User: The target is a bacterial DinB family protein: MQMSKMMIQPRLDYFHMIHGVTRRIVDQIPADKLDYKPTDAVRTFSETVQHMYGCLDSMMKMTKEGTFCEDTKADIKTKADLNKFVDDMFASAMKTWESVTDAELNRKVDAYGTSFDAWQFPFFAVDEHWHHRGALTIYLRMLGIAPIMIYDYQG

The starting design is an 80-residue minibinder: GSLLKSFLAAASSIPGMSSEEKDKLVDRFVKDGREEYKKLGKRFLPILSDAMLVLAEYWDFFSEEQKKKIEDFFLEVRKN

Folding the sequences together gives this model.
Amino acid sequence: MQMSKMMIQPRLDYFHMIHGVTRRIVDQIPADKLDYKPTDAVRTFSETVQHMYGCLDSMMKMTKEGTFCEDTKADIKTKADLNKFVDDMFASAMKTWESVTDAELNRKVDAYGTSFDAWQFPFFAVDEHWHHRGALTIYLRMLGIAPIMIYDYQG
Amino acid sequence: GSLLKSFLAAASSIPGMSSEEKDKLVDRFVKDGREEYKKLGKRFLPILSDAMLVLAEYWDFFSEEQKKKIEDFFLEVRKN
Repeated sequence: MQMSKMMIQPRLDYFHMIHGVTRRIVDQIPADKLDYKPTDAVRTFSETVQHMYGCLDSMMKMTKEGTFCEDTKADIKTKADLNKFVDDMFASAMKTWESVTDAELNRKVDAYGTSFDAWQFPFFAVDEHWHHRGALTIYLRMLGIAPIMIYDYQG
Repeated sequence: GSLLKSFLAAASSIPGMSSEEKDKLVDRFVKDGREEYKKLGKRFLPILSDAMLVLAEYWDFFSEEQKKKIEDFFLEVRKN
């Protein structure tokens, strides 16, 4: 199967839409609760958000570069740092995607002990996003905060 | 939705279709896709995404004219 940007682009457009909801969910995280976690076995609020967006950036780079990339990290101390990281990682991933060619999509990439087609990594980023967004909504509810509804696209 | 379900039902038959049968399939895909996009707006995007993955598997069975119809529909959706 030969993949093209046109065939992938609807998934990225969909991701842009769900990112808009997630960005508002991140706004709901209280500035003094960045280190909150329900148990020691899971990531904190901040760590979860950082993973969601750091892996978005790294996975888009894996598509572009054709090689394994570690999650992008930053020194996050404040809510403002976290908000900037989210905005920067989404913008960086979309800019990287704009530069991806059809040929680059069809390369093999060795990662996680196996081999993938490069076009798969944007799909993995969406999967990671949904998986971890579920956790954020539970954390908010445990703090007595009702999360933004999944389909609330501000319209 | 309706687009993805209808297209998936036909997809395994694409390699054996005549050019005329594929023309009809593509015309139906575009027609049904426009109707669903009108109804669902942005919520159509994940349906379109899944349909495009199925199209990618069978892409080489379509003529350049058939491919162009599909591509033009995609660009129409993205124009908004």

Where do they meet?

Model: The binder's third and fourth helices lie against the target's N-terminal region, from the loop at Met1 to Ser4 along the helical stretch from Met6 to Met17. The third helix also reaches the target's Trp119, Phe123 and Tyr151. All structures and outcomes here are computed, with effects on binding inferred from modelled complexes rather than measured.

User: The binder's Pro46, in helix 3, rests against the target's Tyr14. Is proline 46 to glutamate better, worse or the same for binding?

Model: Far worse, by prediction. Glu46 still touches Tyr14, but the binder's Met52 and Trp59 lose the target's Met6. A compact, nonpolar ring probably suits the tyrosine better than a flexible acid does.

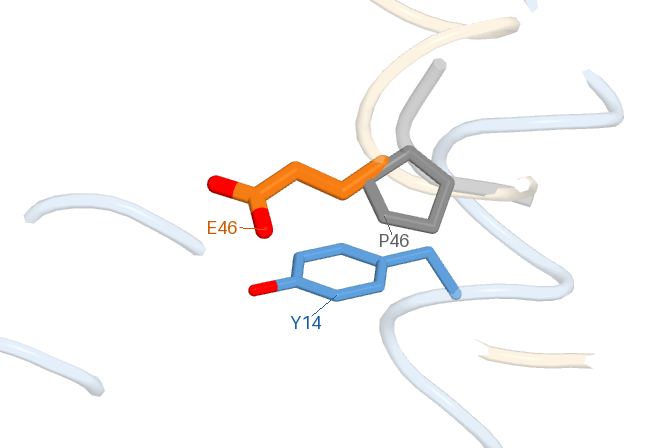
Proline 46 to glutamate beside Tyr14, with the old side chain gray, the new one orange and target residues blue. These views use one predicted model apiece and draw its polar contacts as dashes; only those that persist from model to model count as bonds in the text.

User: Before I order tyrosine 37 to asparagine with leucine 53 to glutamine, do they hurt? Tyr37, in helix 2, has no steady target contact, while Leu53, in helix 3, sits against the target's Trp119 and Phe123.

Model: Yes, predicted binding suffers badly, and no reliable binding arrangement emerges. A polar amide may fit that aromatic patch poorly, or losing Tyr37 may unsettle the binder's fold.

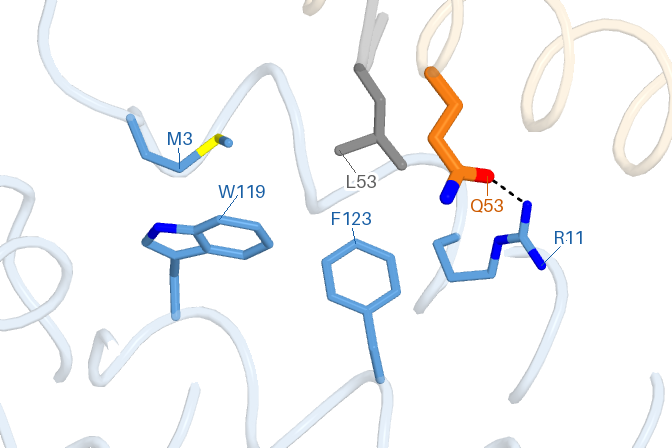
Leucine 53 to glutamine, with the target's Trp119 and Phe123.

User: Arg43, in helix 3, touches the target's Tyr151. True or false: arginine 43 to phenylalanine binds less tightly than the incumbent, the best design so far.

Model: True, it is predicted to bind less tightly. Phe43 touches both Tyr151 and Tyr153, and the binder's Leu45 gains the target's Met17. These added contacts don't explain the decline.

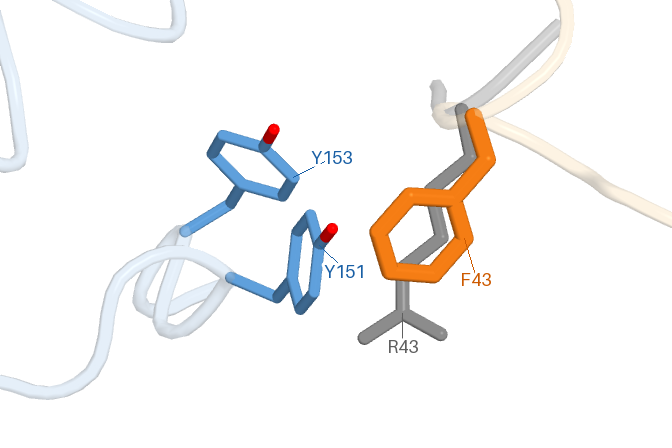
Arginine 43 to phenylalanine, with the target's Tyr151 and Tyr153.

User: Any benefit from aspartate 50 to serine with arginine 78 to glutamine? Asp50, in helix 3, forms a salt bridge with the target's Arg11. Arg78, in helix 4, forms one with the target's Asp13 and touches Gln9.

Model: None. The pair is a large predicted liability, leaving the binder's placement uncertain. Neutral side chains cannot make either salt bridge, a likely cause, though the two losses can't be weighed separately.

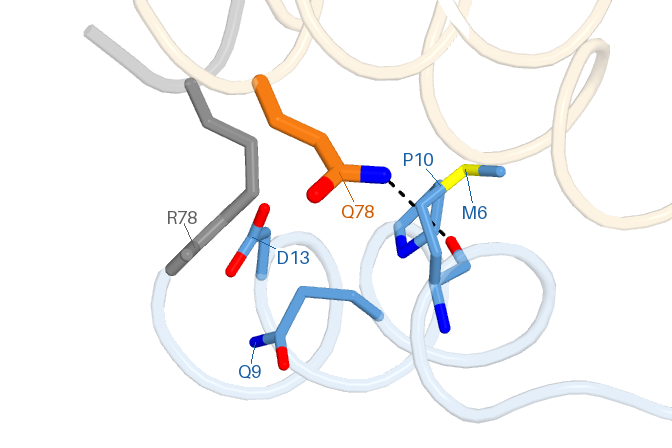
Arginine 78 to glutamine, with the target's Gln9 and Asp13.

User: Take arginine 43 to lysine, leucine 53 to isoleucine, glutamate 57 to serine and arginine 78 to glutamine. The old residues meet, respectively, the target's Tyr151, the aromatic patch, Met1 (only just), and Gln9 and Asp13. Is this likely to be harmful?

Model: Yes, likely very harmful, with no dependable complex predicted. Gln78 again removes the charge facing Asp13, and isoleucine branches closer to the backbone than leucine, but any of the changes could contribute.

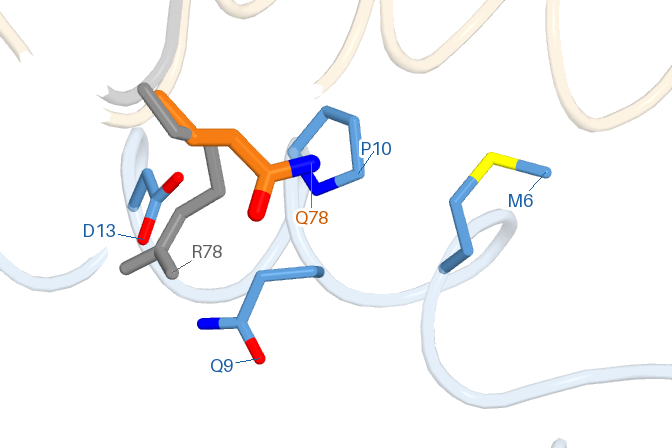
Arginine 78 to glutamine near the target's Gln9 and Asp13, with the variant laid onto the incumbent's pose.

User: With aspartate 50 to glutamate alone, at the bridge to the target's Arg11, is binding tightened or loosened?

Model: Loosened, by the look of the prediction. Glu50 keeps the bridge, and the binder's Arg78 adds packing against Asp13. The contacts show no clear cause, though the longer acid may be harder to hold in place.

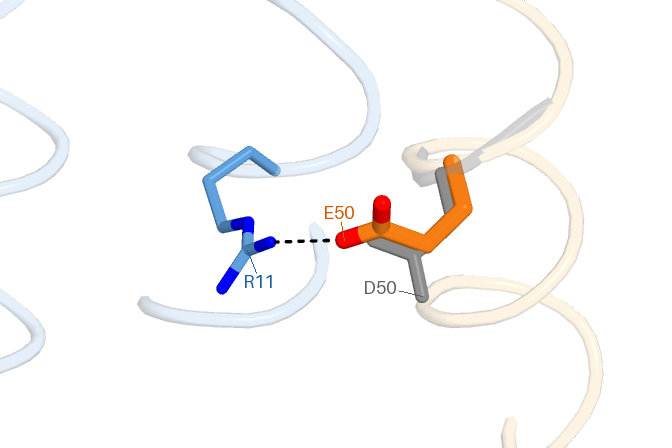
Aspartate 50 to glutamate, with the target's Arg11.

User: How about leucine 8 to phenylalanine, methionine 52 to phenylalanine, tryptophan 59 to tyrosine and arginine 78 to lysine? Leu8, in helix 1, has no steady target contact. Met52 and Trp59, in helix 3, cover the target's Met6 and Met7, and Arg78 bridges to Asp13. Better, worse or the same?

Model: Much worse in the prediction, which finds no convincing placement. A rigid ring at 52 might crowd the target's methionines, but this design doesn't isolate that.

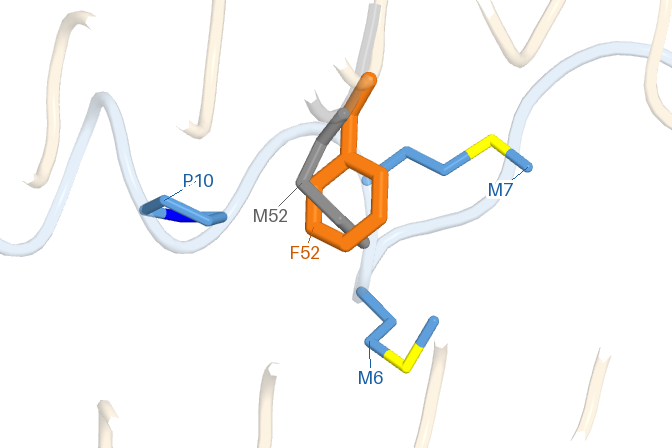
Methionine 52 to phenylalanine, with the target's Met6, Met7 and Pro10.

User: Suppose I order only tryptophan 59 to tyrosine and arginine 78 to lysine, facing those same methionines and Asp13. Does that hurt?

Model: Yes, expected binding drops sharply, again without a trustworthy complex, so this pair does harm even without the phenylalanines. Tyrosine offers less surface than tryptophan, and lysine lacks arginine's broad hydrogen-bonding head. Either could matter.

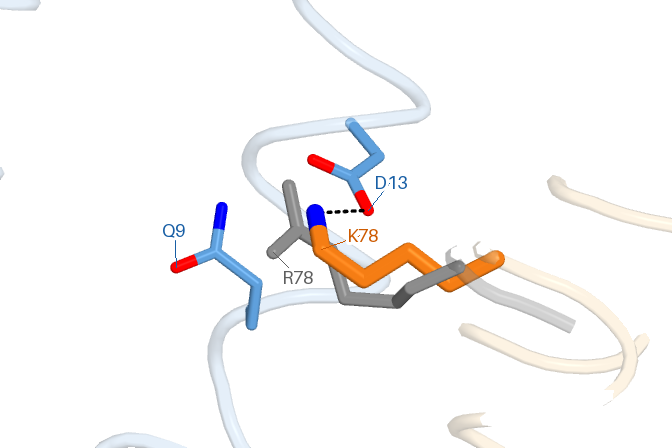
Arginine 78 to lysine, with the target's Gln9 and Asp13.

User: Phe74, in helix 4, lies against the target's Met6, Gln9 and Pro10. True or false: phenylalanine 74 to valine binds less tightly.

Model: False; it is predicted to bind more tightly and becomes the incumbent. Val74 keeps Met6 and Pro10 but gives up Gln9, while the binder's Arg78 adds packing against Asp13. The smaller hydrophobic side chain may let helix 4 settle more comfortably on the target.

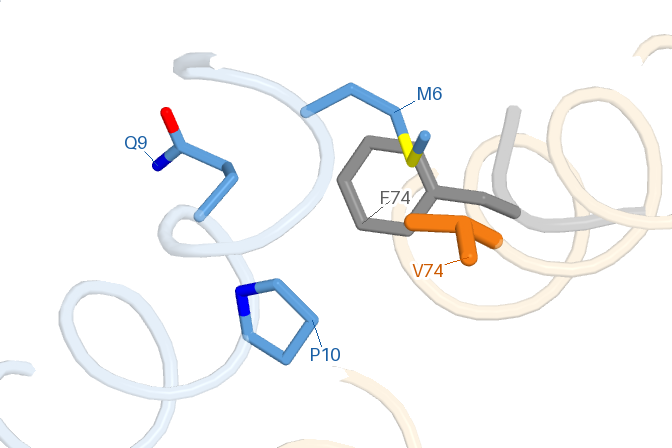
Phenylalanine 74 to valine, with the target's Met6, Gln9 and Pro10.

User: Building on Val74, any benefit from arginine 43 to valine with leucine 53 to methionine? The old residues touch the target's Tyr151 and its aromatic patch, respectively.

Model: None; predicted binding is far weaker. Val43 touches Tyr153 instead, and Met53 keeps Trp119 and Phe123. Valine's poor helix propensity or methionine's flexibility could be costly, but the contacts don't settle it.

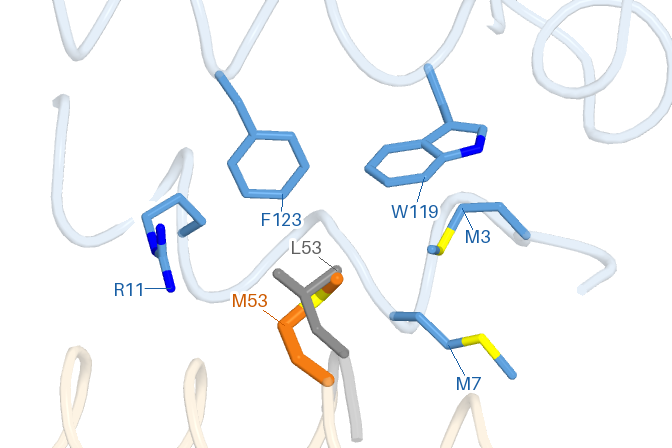
Leucine 53 to methionine, with the target's Trp119 and Phe123.

User: Consider serine 49 to aspartate, leucine 53 to tryptophan, tryptophan 59 to methionine and arginine 78 to serine. Ser49, in helix 3, touches the target's Pro10 and hydrogen-bonds to Arg11. The others meet the aromatic patch, Met6 and Met7, and Gln9 and Asp13. Likely harmful?

Model: Yes, predicted to be very harmful. Asp49 gains a salt bridge to Arg11, but the binder's Asp50 loses its own. Trp53 adds the target's Met3 as the binder's Ala56 loses it. Met59 keeps only Met7, and Ser78 makes just a hydrogen bond to Asp13. The gains seem to displace existing contacts while other positions give ground.

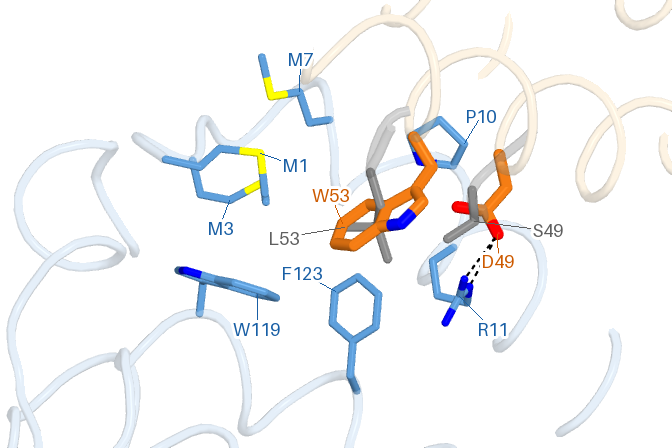
Leucine 53 to tryptophan and serine 49 to aspartate, with the target's Met3, Arg11, Trp119 and Phe123.

User: Now leucine 3 to phenylalanine, leucine 8 to serine, glutamate 57 to lysine and glutamate 65 to lysine. Glu57, in helix 3, grazes the target's Met1, and the rest, in helices 1 and 4, have no steady target contact. Tightened or loosened?

Model: Tightened, according to the prediction, and all four carry forward in the new incumbent. Lys57 now lies against Met1, perhaps helped by its long hydrocarbon stem. The others still make no steady contact, but could act through fold or charge, so the credit is shared.

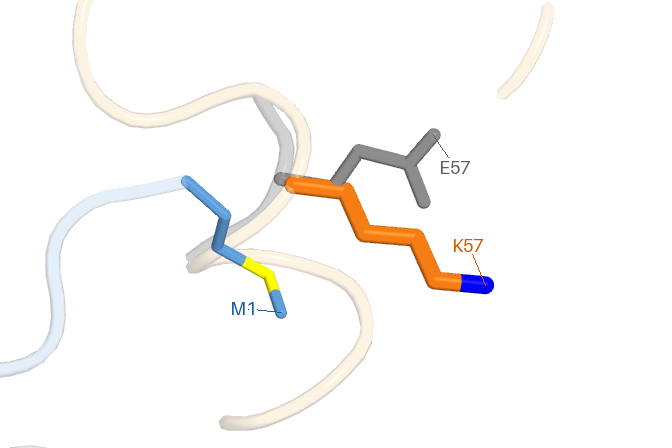
Glutamate 57 to lysine, with the target's Met1.

User: Lys42, in helix 3, leans on the target's Met17. Is lysine 42 to glutamate better, worse or the same?

Model: Worse, as modelled. Glu42 still touches Met17, so charge is a plausible cause: the target's Asp13 and its C-terminus at Gly155 are in this neighborhood and may disfavor another acid.

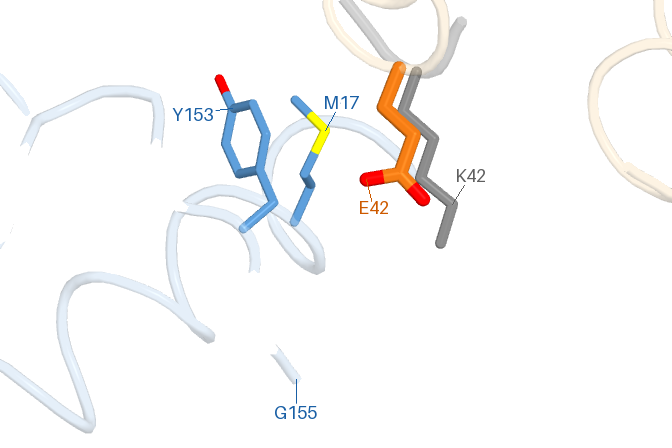
Lysine 42 to glutamate, with the target's Met17, Tyr153 and Gly155.

User: Would alanine 56 to glycine with lysine 79 to asparagine hurt my order? Ala56, in helix 3, touches the target's Met1, Met3 and Met7. Lys79, in helix 4, has no steady target contact.

Model: No, the pair is predicted to help, and both join the incumbent. Gly56 trades that packing for a backbone-to-backbone hydrogen bond with the target's Gln2. The binder's Trp59 gains Gln2 and its Glu71 hydrogen-bonds to Ser4, while Met52 and Trp59 lose Met6. Removing the methyl group may let the target's N-terminal loop approach more closely. Asn79 makes no steady contact, though its contribution isn't separated.

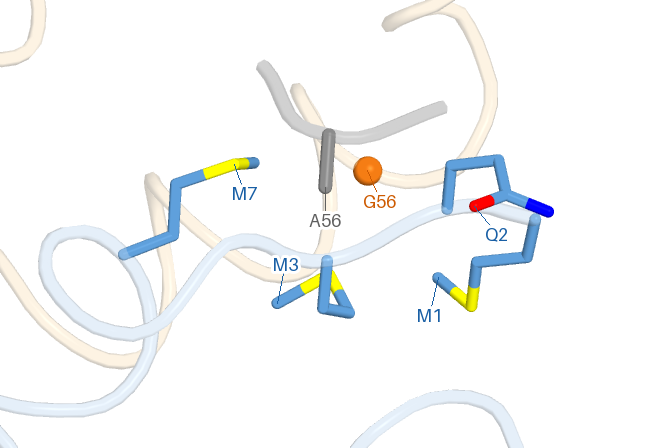
Alanine 56 to glycine, with the target's Met1, Gln2, Met3 and Met7.

User: Lys57 rests on the target's Met1. True or false: lysine 57 to tyrosine binds less tightly.

Model: True, far less tightly by prediction. Tyr57 still touches Met1, but the binder's Trp59 loses Gln2 and its Glu71 loses the bond to Ser4. The bulky ring may shift the target's loop.

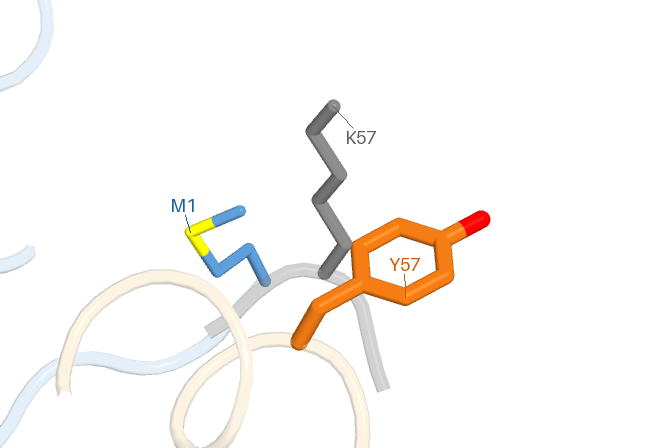
Lysine 57 to tyrosine, with the target's Met1.

User: Trp59 now touches the target's Gln2 and Met7. Any benefit from tryptophan 59 to isoleucine?

Model: None, it's a predicted liability. Ile59 touches Met1, Met3 and Met7. Elsewhere the binder's Asp60 hydrogen-bonds to Met1's backbone, Leu55 reaches Met7 and Arg43 meets Tyr151, but Leu45 loses Tyr14. The interface seems to rearrange without making up for the broad indole ring.

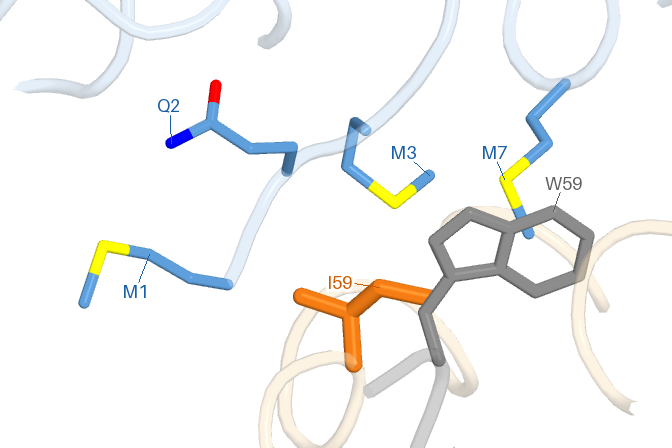
Tryptophan 59 to isoleucine, with the target's Met1, Gln2, Met3 and Met7.

User: Is leucine 45 to tyrosine with arginine 78 to asparagine likely to be harmful? Leu45, in helix 3, sits on the target's Asp13 and Tyr14, and Arg78 touches Gln9 and bridges to Asp13.

Model: Yes, a large loss is predicted. Tyr45 keeps both partners, but Asn78 retains only Gln9. The binder also loses its contacts from Lys42 to Met17, Trp59 to Gln2 and Glu71 to Ser4. The missing salt bridge is a likely contributor, though tyrosine's bulk may matter too.

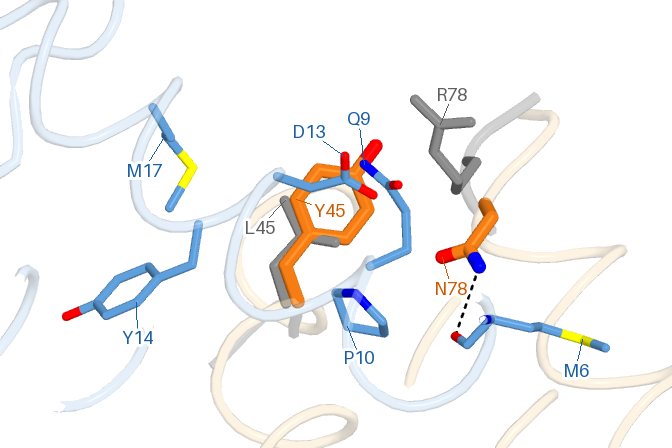
Leucine 45 to tyrosine and arginine 78 to asparagine, with the target's Gln9, Asp13, Tyr14 and Met17.

User: Lys57 touches the target's Met1, and Glu71, in helix 4, touches Met6 and hydrogen-bonds to Ser4. With lysine 57 to leucine and glutamate 71 to arginine, is binding tightened or loosened?

Model: Greatly loosened, by the look of the model. Leu57 keeps Met1 and Arg71 keeps Met6, but the Ser4 bond disappears. The binder's Met52 and Trp59 regain Met6 as Trp59 loses Gln2. That suggests the hold on the loop is worth more than extra packing on Met6.

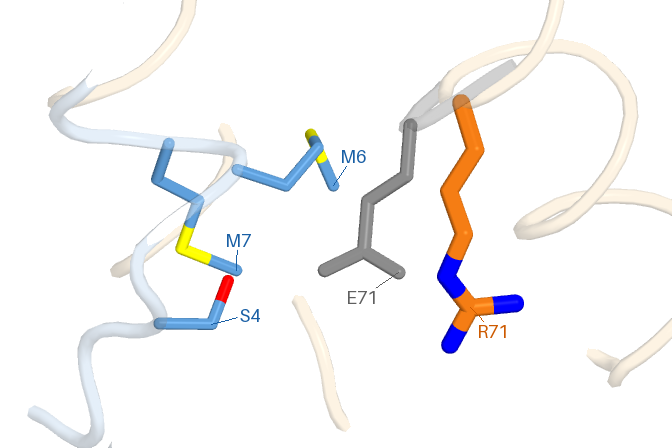
Glutamate 71 to arginine, with the target's Ser4, Met6 and Met7.

User: What of serine 49 to arginine, methionine 52 to isoleucine, leucine 53 to phenylalanine and leucine 75 to arginine? The first three meet the target's Pro10 and Arg11, Met7, and the aromatic patch. Leu75, in helix 4, brushes Met6. Better, worse or the same?

Model: Far worse by prediction, with no credible docking. Arg49 would put a large positive side chain beside the target's Arg11, and Phe53 could crowd the patch, but neither can be singled out.

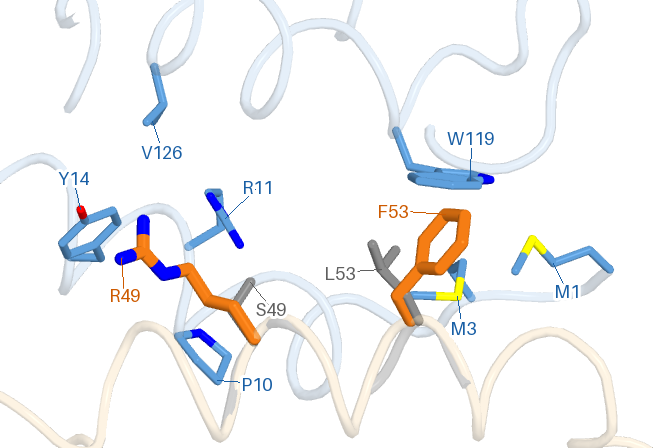
Serine 49 to arginine and leucine 53 to phenylalanine near the target's Arg11 and Trp119, with the variant laid onto the incumbent's pose.

User: Which design is best overall?

Model: The incumbent carrying Phe3, Ser8, Gly56, Lys57, Lys65, Val74 and Asn79: GSFLKSFSAAASSIPGMSSEEKDKLVDRFVKDGREEYKKLGKRFLPILSDAMLVLGKYWDFFSEKQKKKIEDFVLEVRNN

Its modelled interface is confident, and its predicted binding is far better than the starting design's.

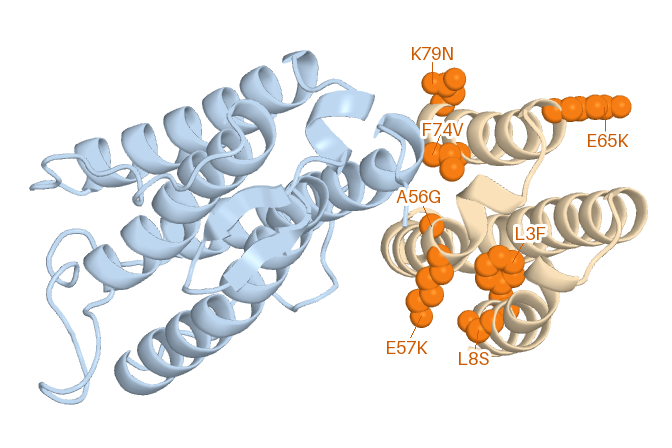
The final complex, with the target pale blue, the binder pale orange and side chains that differ from the start as orange spheres.

User: So what does this target want from a binder?

Model: The predictions favor compact nonpolar side chains along the target's N-terminal helix: the binder's Leu45 and Pro46 at Tyr14, Leu48 at Pro10, Met52 at Met7, and Val74 rather than phenylalanine at Met6 and Pro10. Leu53 covers Trp119 and Phe123.

They also favor complementary polar groups. The binder's Ser49 and Asp50 hold Arg11, Arg78 pairs with Asp13, and Lys42 lies on Met17 while hydrogen-bonding to Gly155's backbone. Every design replacing Leu53 or Arg78 fares far worse, though always with other changes present.

At the target's N-terminal loop, the favored arrangement is the binder's Gly56 against Gln2's backbone, Lys57 on Met1, Trp59 over Gln2 and Met7, and Glu71 bonded to Ser4.

The predictions disfavor glutamate at binder positions 42, 46 and 50, phenylalanine at 43, tyrosine at 57 and isoleucine at 59. Extra contacts alone are a poor guide, since several designs add them and still lose predicted affinity.